Scientist: The target is a putative SAM-dependent methyltransferase from Geobacter: MIPIVDSRIGAYLDGLLPEADPVVAAMEQIARERNIPIVDRQTGRLLYLLARIKQPQLVVVPGDGLGCASWWFARAISISSRVVMIDPDRDNVEHARRMLHDNGLIDRVELQVGDPLGIAAGQRDIDILFMDCDVFNGADVLERMNRCLAKNALLIAVNALRRGSVAESHEDPETAALREFNHHLSRRRDFFTTIVPVGNGVLLGYRLS

The starting minibinder is: GVTEKEMQEILKELLRKAKEAEEEKSLEKTRAVIKEYKEKAGEKDERFGRTVEIFGDWEEWQHEKLLEKEAAQ

Backbone model:
């Protein structure tokens, strides 16, 4: 695996992080012990910042697991806006519900148990669509979701660099599919796309139309 | 305060003890372990005490669900 950034730069950036929010710290430990995917703090802070800049009315978060990405978004949006968090595991959704309620954020988060992309595709005028490249095929998400996006929507795809494997000679199908997706999206004229080396890579696709 | 590595190790030990209580099917023991760690953590660092509380609530809930599944069988 190729490091996304030089380890010394990574350590410097980690040293600038504020003291962890107890909710984030607890979710990180649960994820560690249960081997559940979770966005890292550097990525989570970027999600927060992007949402504060974008000021979305609707954020859709398919397959969020413990609800970590949804939590970062919920902290960033106004009470008049909504995060739709979808996960197939009822226990994950119930945990996220309790966590959001106990922290005063449940009033802006809609929680649903079910097929993440199926339910997400039922939404309209999505201002931010979150996706995890380790969970979903990007081409499939784009095919199913593009018509659900608002004009000027922001696509945020985490794990877009797959721990550096996209730059190696690995031929596994998942890395190959991700390279193809990254290449395809970078060539579309209806998205302005950039990939930033935060966490395991974050693809930002701004819909121009 | 408490470093991130110290926190991770303490929470791992809490989990180990909570799993022992799970094996004994004693929700009371799970709650007692969580309370002990929360109190000790809170005396040392208020934010760490809150982290232990949130982590412990998750572990207690998992134990409750396991007992519910077993009772339904």
């Amino acid at each position: 695996m190729i490091p996304i950034v030089d380890s010394r730069i990574g350590a410097y950036l980690d040293g600038l992080l504020p003291e962890a929010d107890p909710v984030v710290a607890a979710m990180e430990q649960i994820a560690r012990e249960r081997n559940i995917p979770i966005v890292d703090r550097q990525t989570g802070r970027l999600l927060y910042l992007l949402a504060r800049i974008k000021q979305p009315q609707l954020v859709v978060v398919p397959g969020d697991g413990l609800g970590c990405a949804s939590w970062w978004f919920a902290r960033a949006i106004s009470i008049s806006s909504r995060v739709v968090m979808i996960d197939p595991d009822r226990d994950n959704v119930e945990h996220a519900r309790r966590m959001l309620h106990d922290n005063g954020l449940i009033d802006r988060v809609e929680l649903q148990v079910g097929d993440p992309l199926g339910i997400a595709a039922g939404q309209r005028d999505i201002d931010i669509l979150f996706m995890d490249c380790d969970v979903f095929n990007g081409a499939d998400v784009l095919e199913r979701m593009n018509r659900c996006l608002a004009k000027n929507a922001l696509l945020i795809a985490v794990n877009a660099l797959r721990r550096g494997s996209v730059a190696e000679s690995h031929e596994d199908p998942e890395t190959a599919a991700l390279r193809e997706f990254n290449h395809h999206l970078s060539r579309r004229r209806d998205f302005f796309t950039t990939i930033v080396p935060v966490g395991n890579g974050v693809l930002l696709g701004y819909r121009l139309s | 305060g408490v470093t991130e590595k110290e926190m991770q190790e303490i929470l791992k030990e809490l989990l180990r003890k909570a799993k022992e209580a799970e094996e004994e099917k004693s929700l009371e023991k799970t709650r007692a372990v969580i309370k002990e760690y929360k109190e000790k953590a809170g005396e040392k660092d208020e934010r760490f005490g809150r982290t232990v509380e949130i982590f412990g609530d998750w572990e207690e809930w998992q134990h409750e669900k396991l007992l519910e599944k077993e009772a339904a069988q």

Nothing here has been made or measured, so all structures and binding effects are predictions. What does L11P do?

Colleague: Predicted binding is far weaker. The binder's L11, in helix 1, rests against target Q29, and the mutant has no reliable placement. Proline probably disrupts the helix.

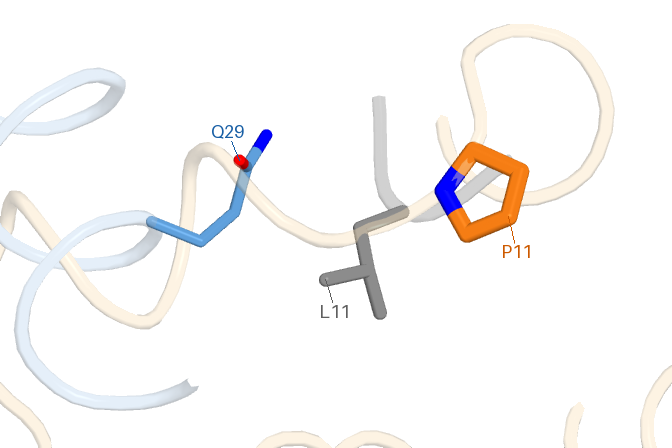
L11P on the parent's pose near target Q29, with the old side chain gray, the new one orange and target residues blue. These views use one predicted model apiece and draw its polar contacts as dashes; the text counts only contacts that most of the models share.

Scientist: And L11R?

Colleague: This is also a much poorer predicted binder, with no convincing pose. Arginine suits helices, so the site seems to need a compact nonpolar side chain as well.

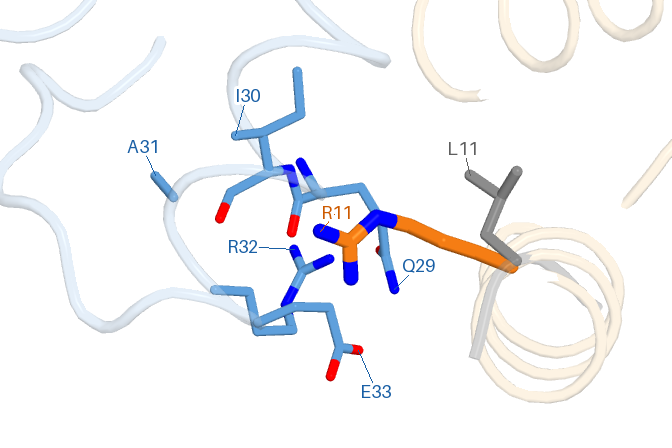
L11R on the parent's pose, beside target Q29 through E33.

Scientist: What about E4V?

Colleague: The predicted effect is positive, so this becomes the parent. The glutamate, in helix 1, pairs with target R41 but lies near the like-charged E28. Valine instead nestles against target E19 and P22. The binder also shifts, bringing its M7 onto target P22 and its L11 onto target A26, so the gain may reflect the new seating.

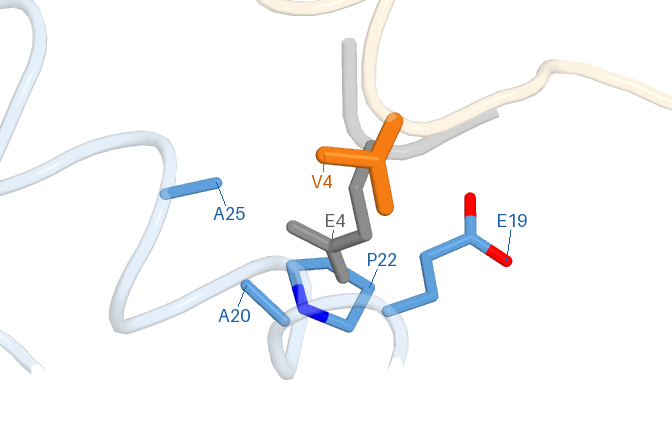
E4V with the old binder laid onto the new pose, near target E19, A20, P22 and A25.

Scientist: Does D57E matter?

Colleague: The modelled interaction gets stronger, and the change is kept. Both acids form a salt bridge from helix 3 to target R98, though glutamate's extra reach may make that easier. Elsewhere, binder E22 gains a salt bridge to target R34, while binder L15 loses contact with it.

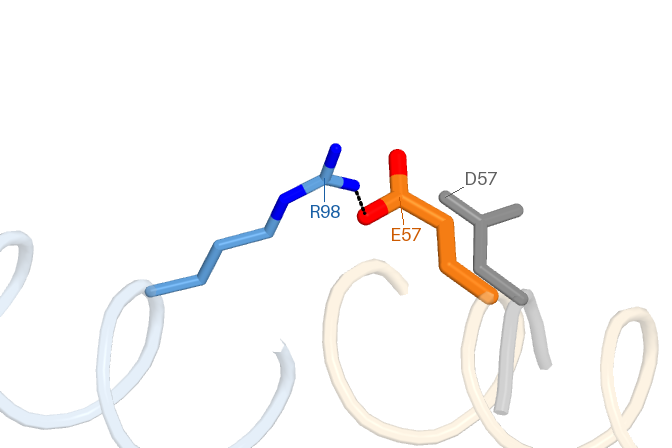
D57E beside target R98.

Scientist: How does T51F fare?

Colleague: It is predicted to weaken binding greatly. The threonine, in helix 3, fits against target P22 and V23, and phenylalanine leaves the pose uncertain. The ring is probably too bulky there.

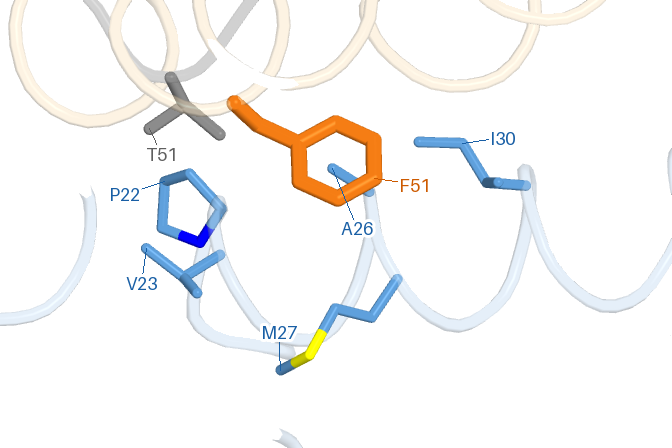
T51F on the parent's pose, among target P22, V23, A26, M27 and I30.

Scientist: And R47L?

Colleague: Predicted binding is much weaker, and no dependable pose emerges. This helix 3 arginine forms a salt bridge with target D21 and a hydrogen bond with N103. Leucine's side chain can supply neither, which likely explains the loss.

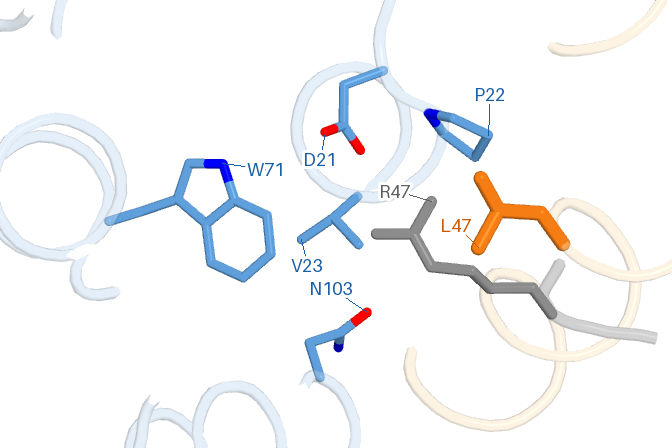
R47L near target D21, P22, V23 and N103.

Scientist: What happens with K65R?

Colleague: The mutant is a better predicted binder and becomes the parent. The lysine, in helix 3, bridges target D89 and D91. Arginine pairs only with D91 but also lies against it, perhaps fitting more snugly. Helix 1 contacts rearrange too, so the cause is uncertain.

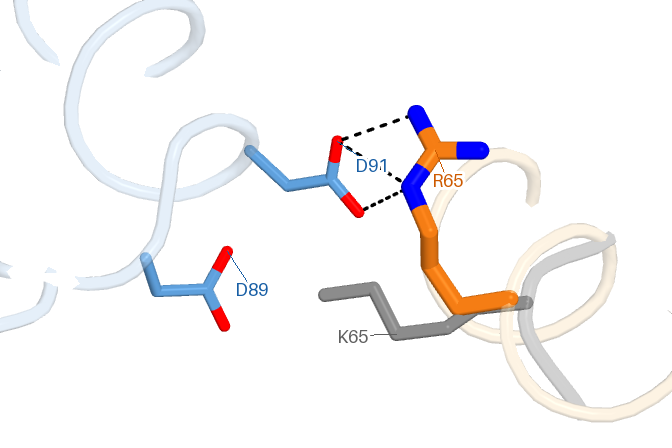
K65R with target D89 and D91.

Scientist: What about W58S?

Colleague: The predicted effect is strongly negative. From helix 3, the tryptophan touches target I30, I36, L66, D91 and H95 and hydrogen-bonds to N92. With serine there is no trustworthy pose, presumably because it leaves that largely nonpolar pocket empty.

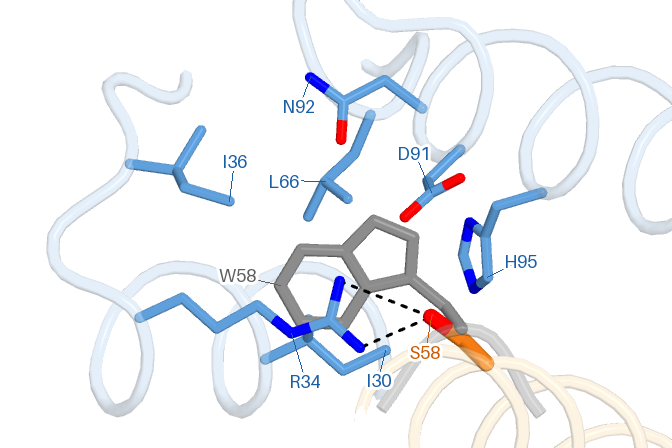
W58S among target I30, I36, L66, D91, N92 and H95.

Scientist: How about V4R+R47Y+F55S?

Colleague: The modelled interaction gets far weaker, with no settled placement. The mutant gives up valine's fit against target E19 and P22, arginine's links to D21 and N103, and the helix 3 phenylalanine's contacts with A26, M27, I30 and H95. Any could matter, although replacing binder R47 alone is already damaging in the predictions.

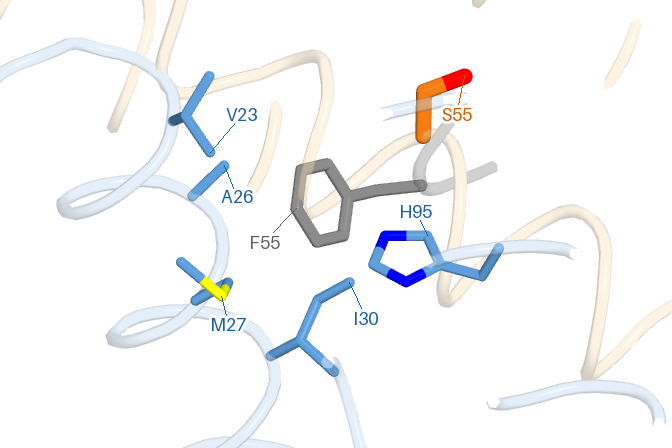
F55S on the parent's pose, near target V23, A26, M27, I30 and H95.

Scientist: And V4E+E59L+W61R?

Colleague: Predicted binding is stronger, and all three carry forward. The restored glutamate pairs with target R41 and hydrogen-bonds to the A20 backbone, despite the acidic E19 and E28 nearby. In helix 3, L59 gives up a salt bridge to target R34. R61 loses tryptophan's contacts with target H95 and R98 but forms a salt bridge with D91. Charge matching may help, though no single change can take the credit.

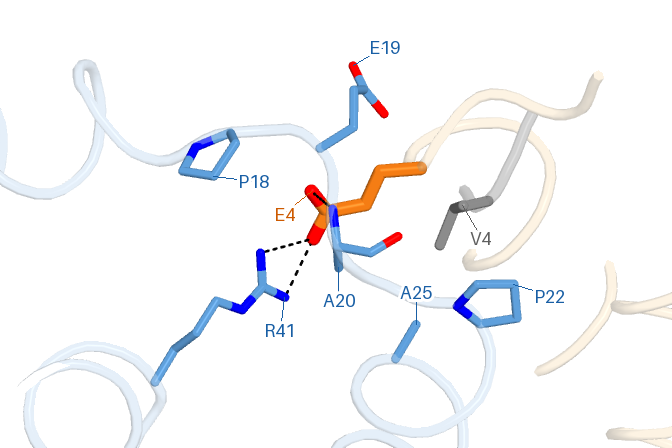
V4E near target E19, A20, P22 and R41.

Scientist: What does M7L+R47T+W58M do?

Colleague: It is a far poorer predicted binder. L7 keeps methionine's contacts with target P22 and A25. T47, however, only grazes target P22 and loses D21 and N103. M58 still reaches target I30, L66 and H95, but not I36, D91 or N92. The losses at binder positions 47 and 58 are the likelier causes, given the single mutants there.

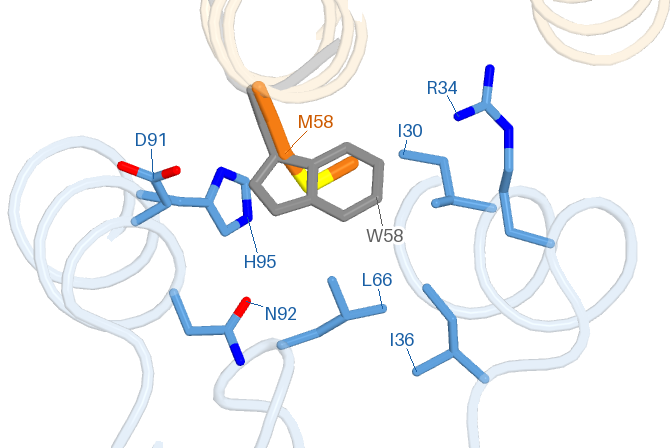
W58M among target I30, I36, L66, D91, N92 and H95.

Scientist: What about K12S+R50H?

Colleague: The pair is predicted to weaken binding. In helix 1, serine only brushes target Q29, where lysine rests against it. In helix 3, histidine loses arginine's salt bridge to target D102 and finds no lasting partner. Either loss could contribute.

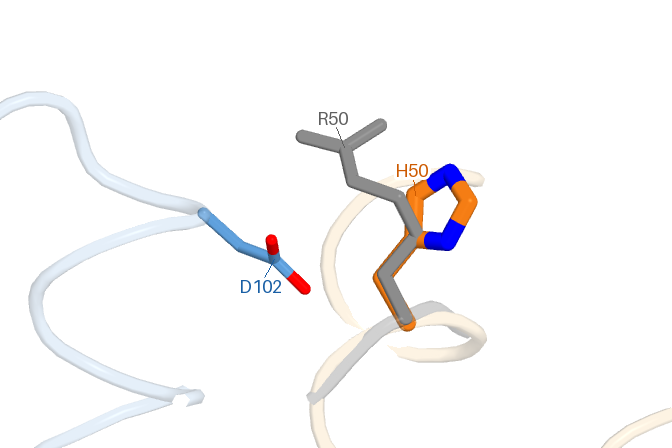
R50H beside target D102.

Scientist: And R50L on its own?

Colleague: Predicted binding is far weaker. Leucine cannot pair with target D102 and makes no stable contact. The pose shifts, with binder K12 leaving target Q29 and binder W58 leaving target H95. That suggests the arginine helps hold the whole binder in position.

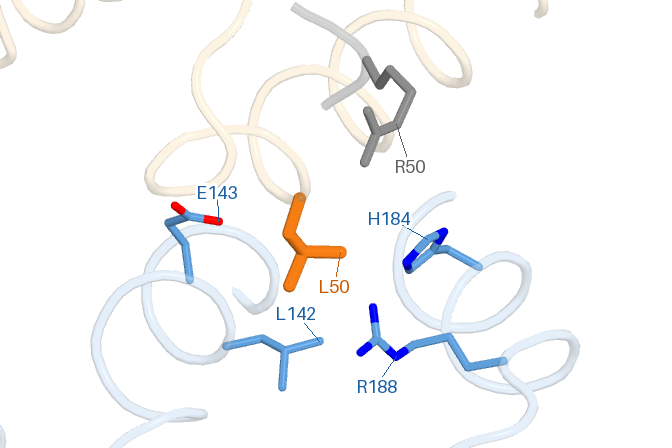
R50L with the old binder laid onto the new pose, shown with target L142, E143, H184 and R188.

Scientist: How does R50K+I54L+A72K fare?

Colleague: The predicted effect is negative. K50 keeps the charge but has no persistent contact with target D102, so arginine's reach and forked tip may matter. L54, in helix 3, still touches target R98 and M99 but trades D102 for H95. Binder position 72 stays off the interface with either residue. Losing D102 from both side chains is a plausible cause, though the changes are not separated.

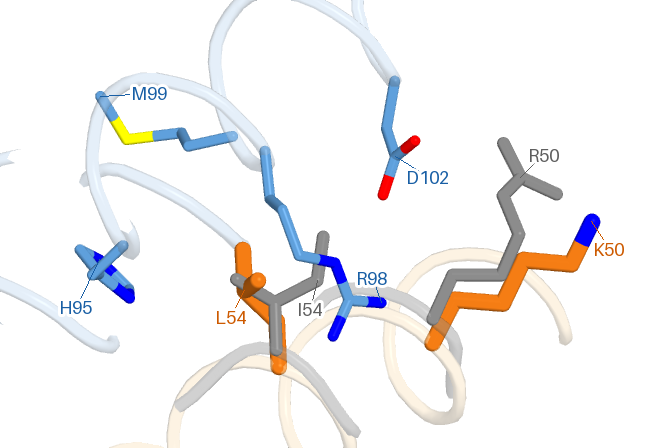
I54L and R50K near target H95, R98, M99 and D102.

Scientist: What about A18M+Q62K?

Colleague: The modelled interaction gets stronger, making this the parent. M18, in helix 1, just reaches target R34, whereas alanine has no regular contact. In helix 3, glutamine only skims target R34 and D91, but K62 forms a salt bridge with D89 and a hydrogen bond with N92. Binder R65 lets go of target D89 in turn. The lysine looks the likelier contributor, but it is not tried alone.

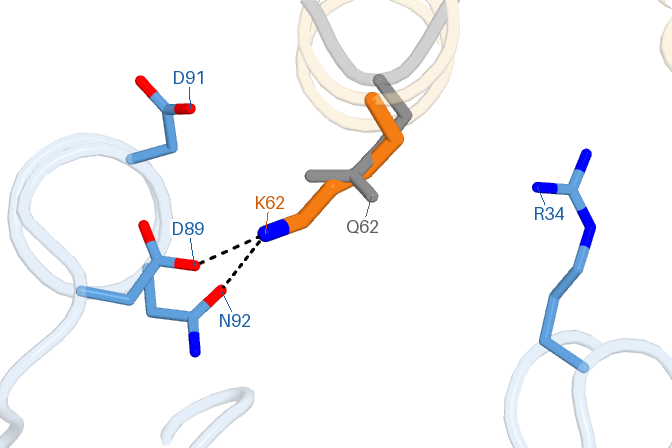
Q62K with target R34, D89, D91 and N92.

Scientist: Does L15I make a difference?

Colleague: Predicted binding is about the same, so the parent stays. Both side chains lie against target Q29, I30 and E33 from helix 1, so this patch seems to accept either shape.

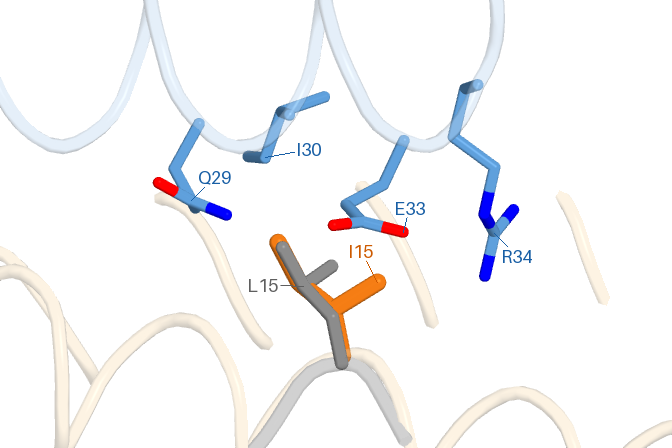
L15I beside target Q29, I30, E33 and R34.

Scientist: And Q8S?

Colleague: The predicted effect is essentially neutral, and the glutamine stays. Either residue makes only glancing contact with target Q29 from helix 1, so there is probably little to lose.

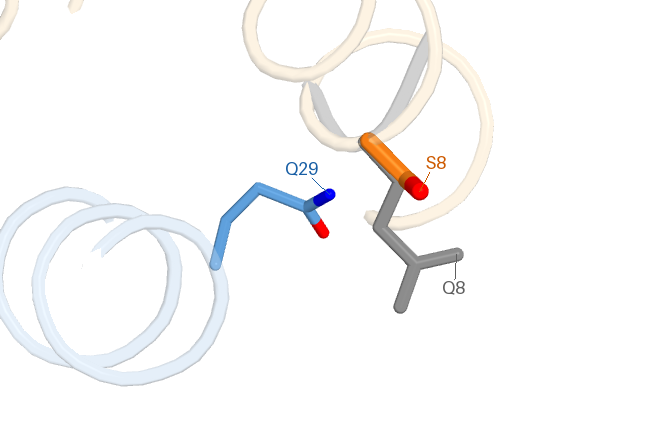
Q8S beside target Q29.

Scientist: Which design comes out best?

Colleague: The one carrying A18M+D57E+E59L+W61R+Q62K+K65R, with position 4 back at glutamate. It is a far better predicted binder than the start, and its modelled interface is well defined.

Its sequence is: GVTEKEMQEILKELLRKMKEAEEEKSLEKTRAVIKEYKEKAGEKDERFGRTVEIFGEWLERKHERLLEKEAAQ

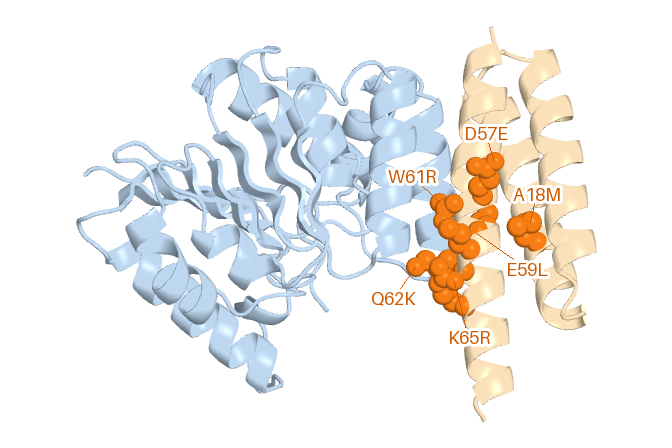
The final complex, with the target pale blue, the binder pale orange and side chains that differ from the start as orange spheres.

Scientist: So what does this target want from a binder?

Colleague: The predictions favor a nonpolar core edged with matching charges. Binder W58 supplies a large aromatic side chain for the pocket at target I30, I36, L66 and H95, with binder F55 and I54 alongside. Binder M7, L11 and L15 cover the target helix from P22 to E33, while binder T51 stays small against target P22.

Around that core, the predictions favor arginines at binder positions 47 and 50, facing target D21 and D102, and glutamate at 57, facing target R98. Basic residues at binder positions 61, 62 and 65 suit the acidic target pair D89 and D91. Binder positions 4, 8 and 15 allow some variation.

They argue against proline or arginine at binder position 11, a bulky ring at 51, a smaller side chain at 58, and replacing the arginine at 47 or 50.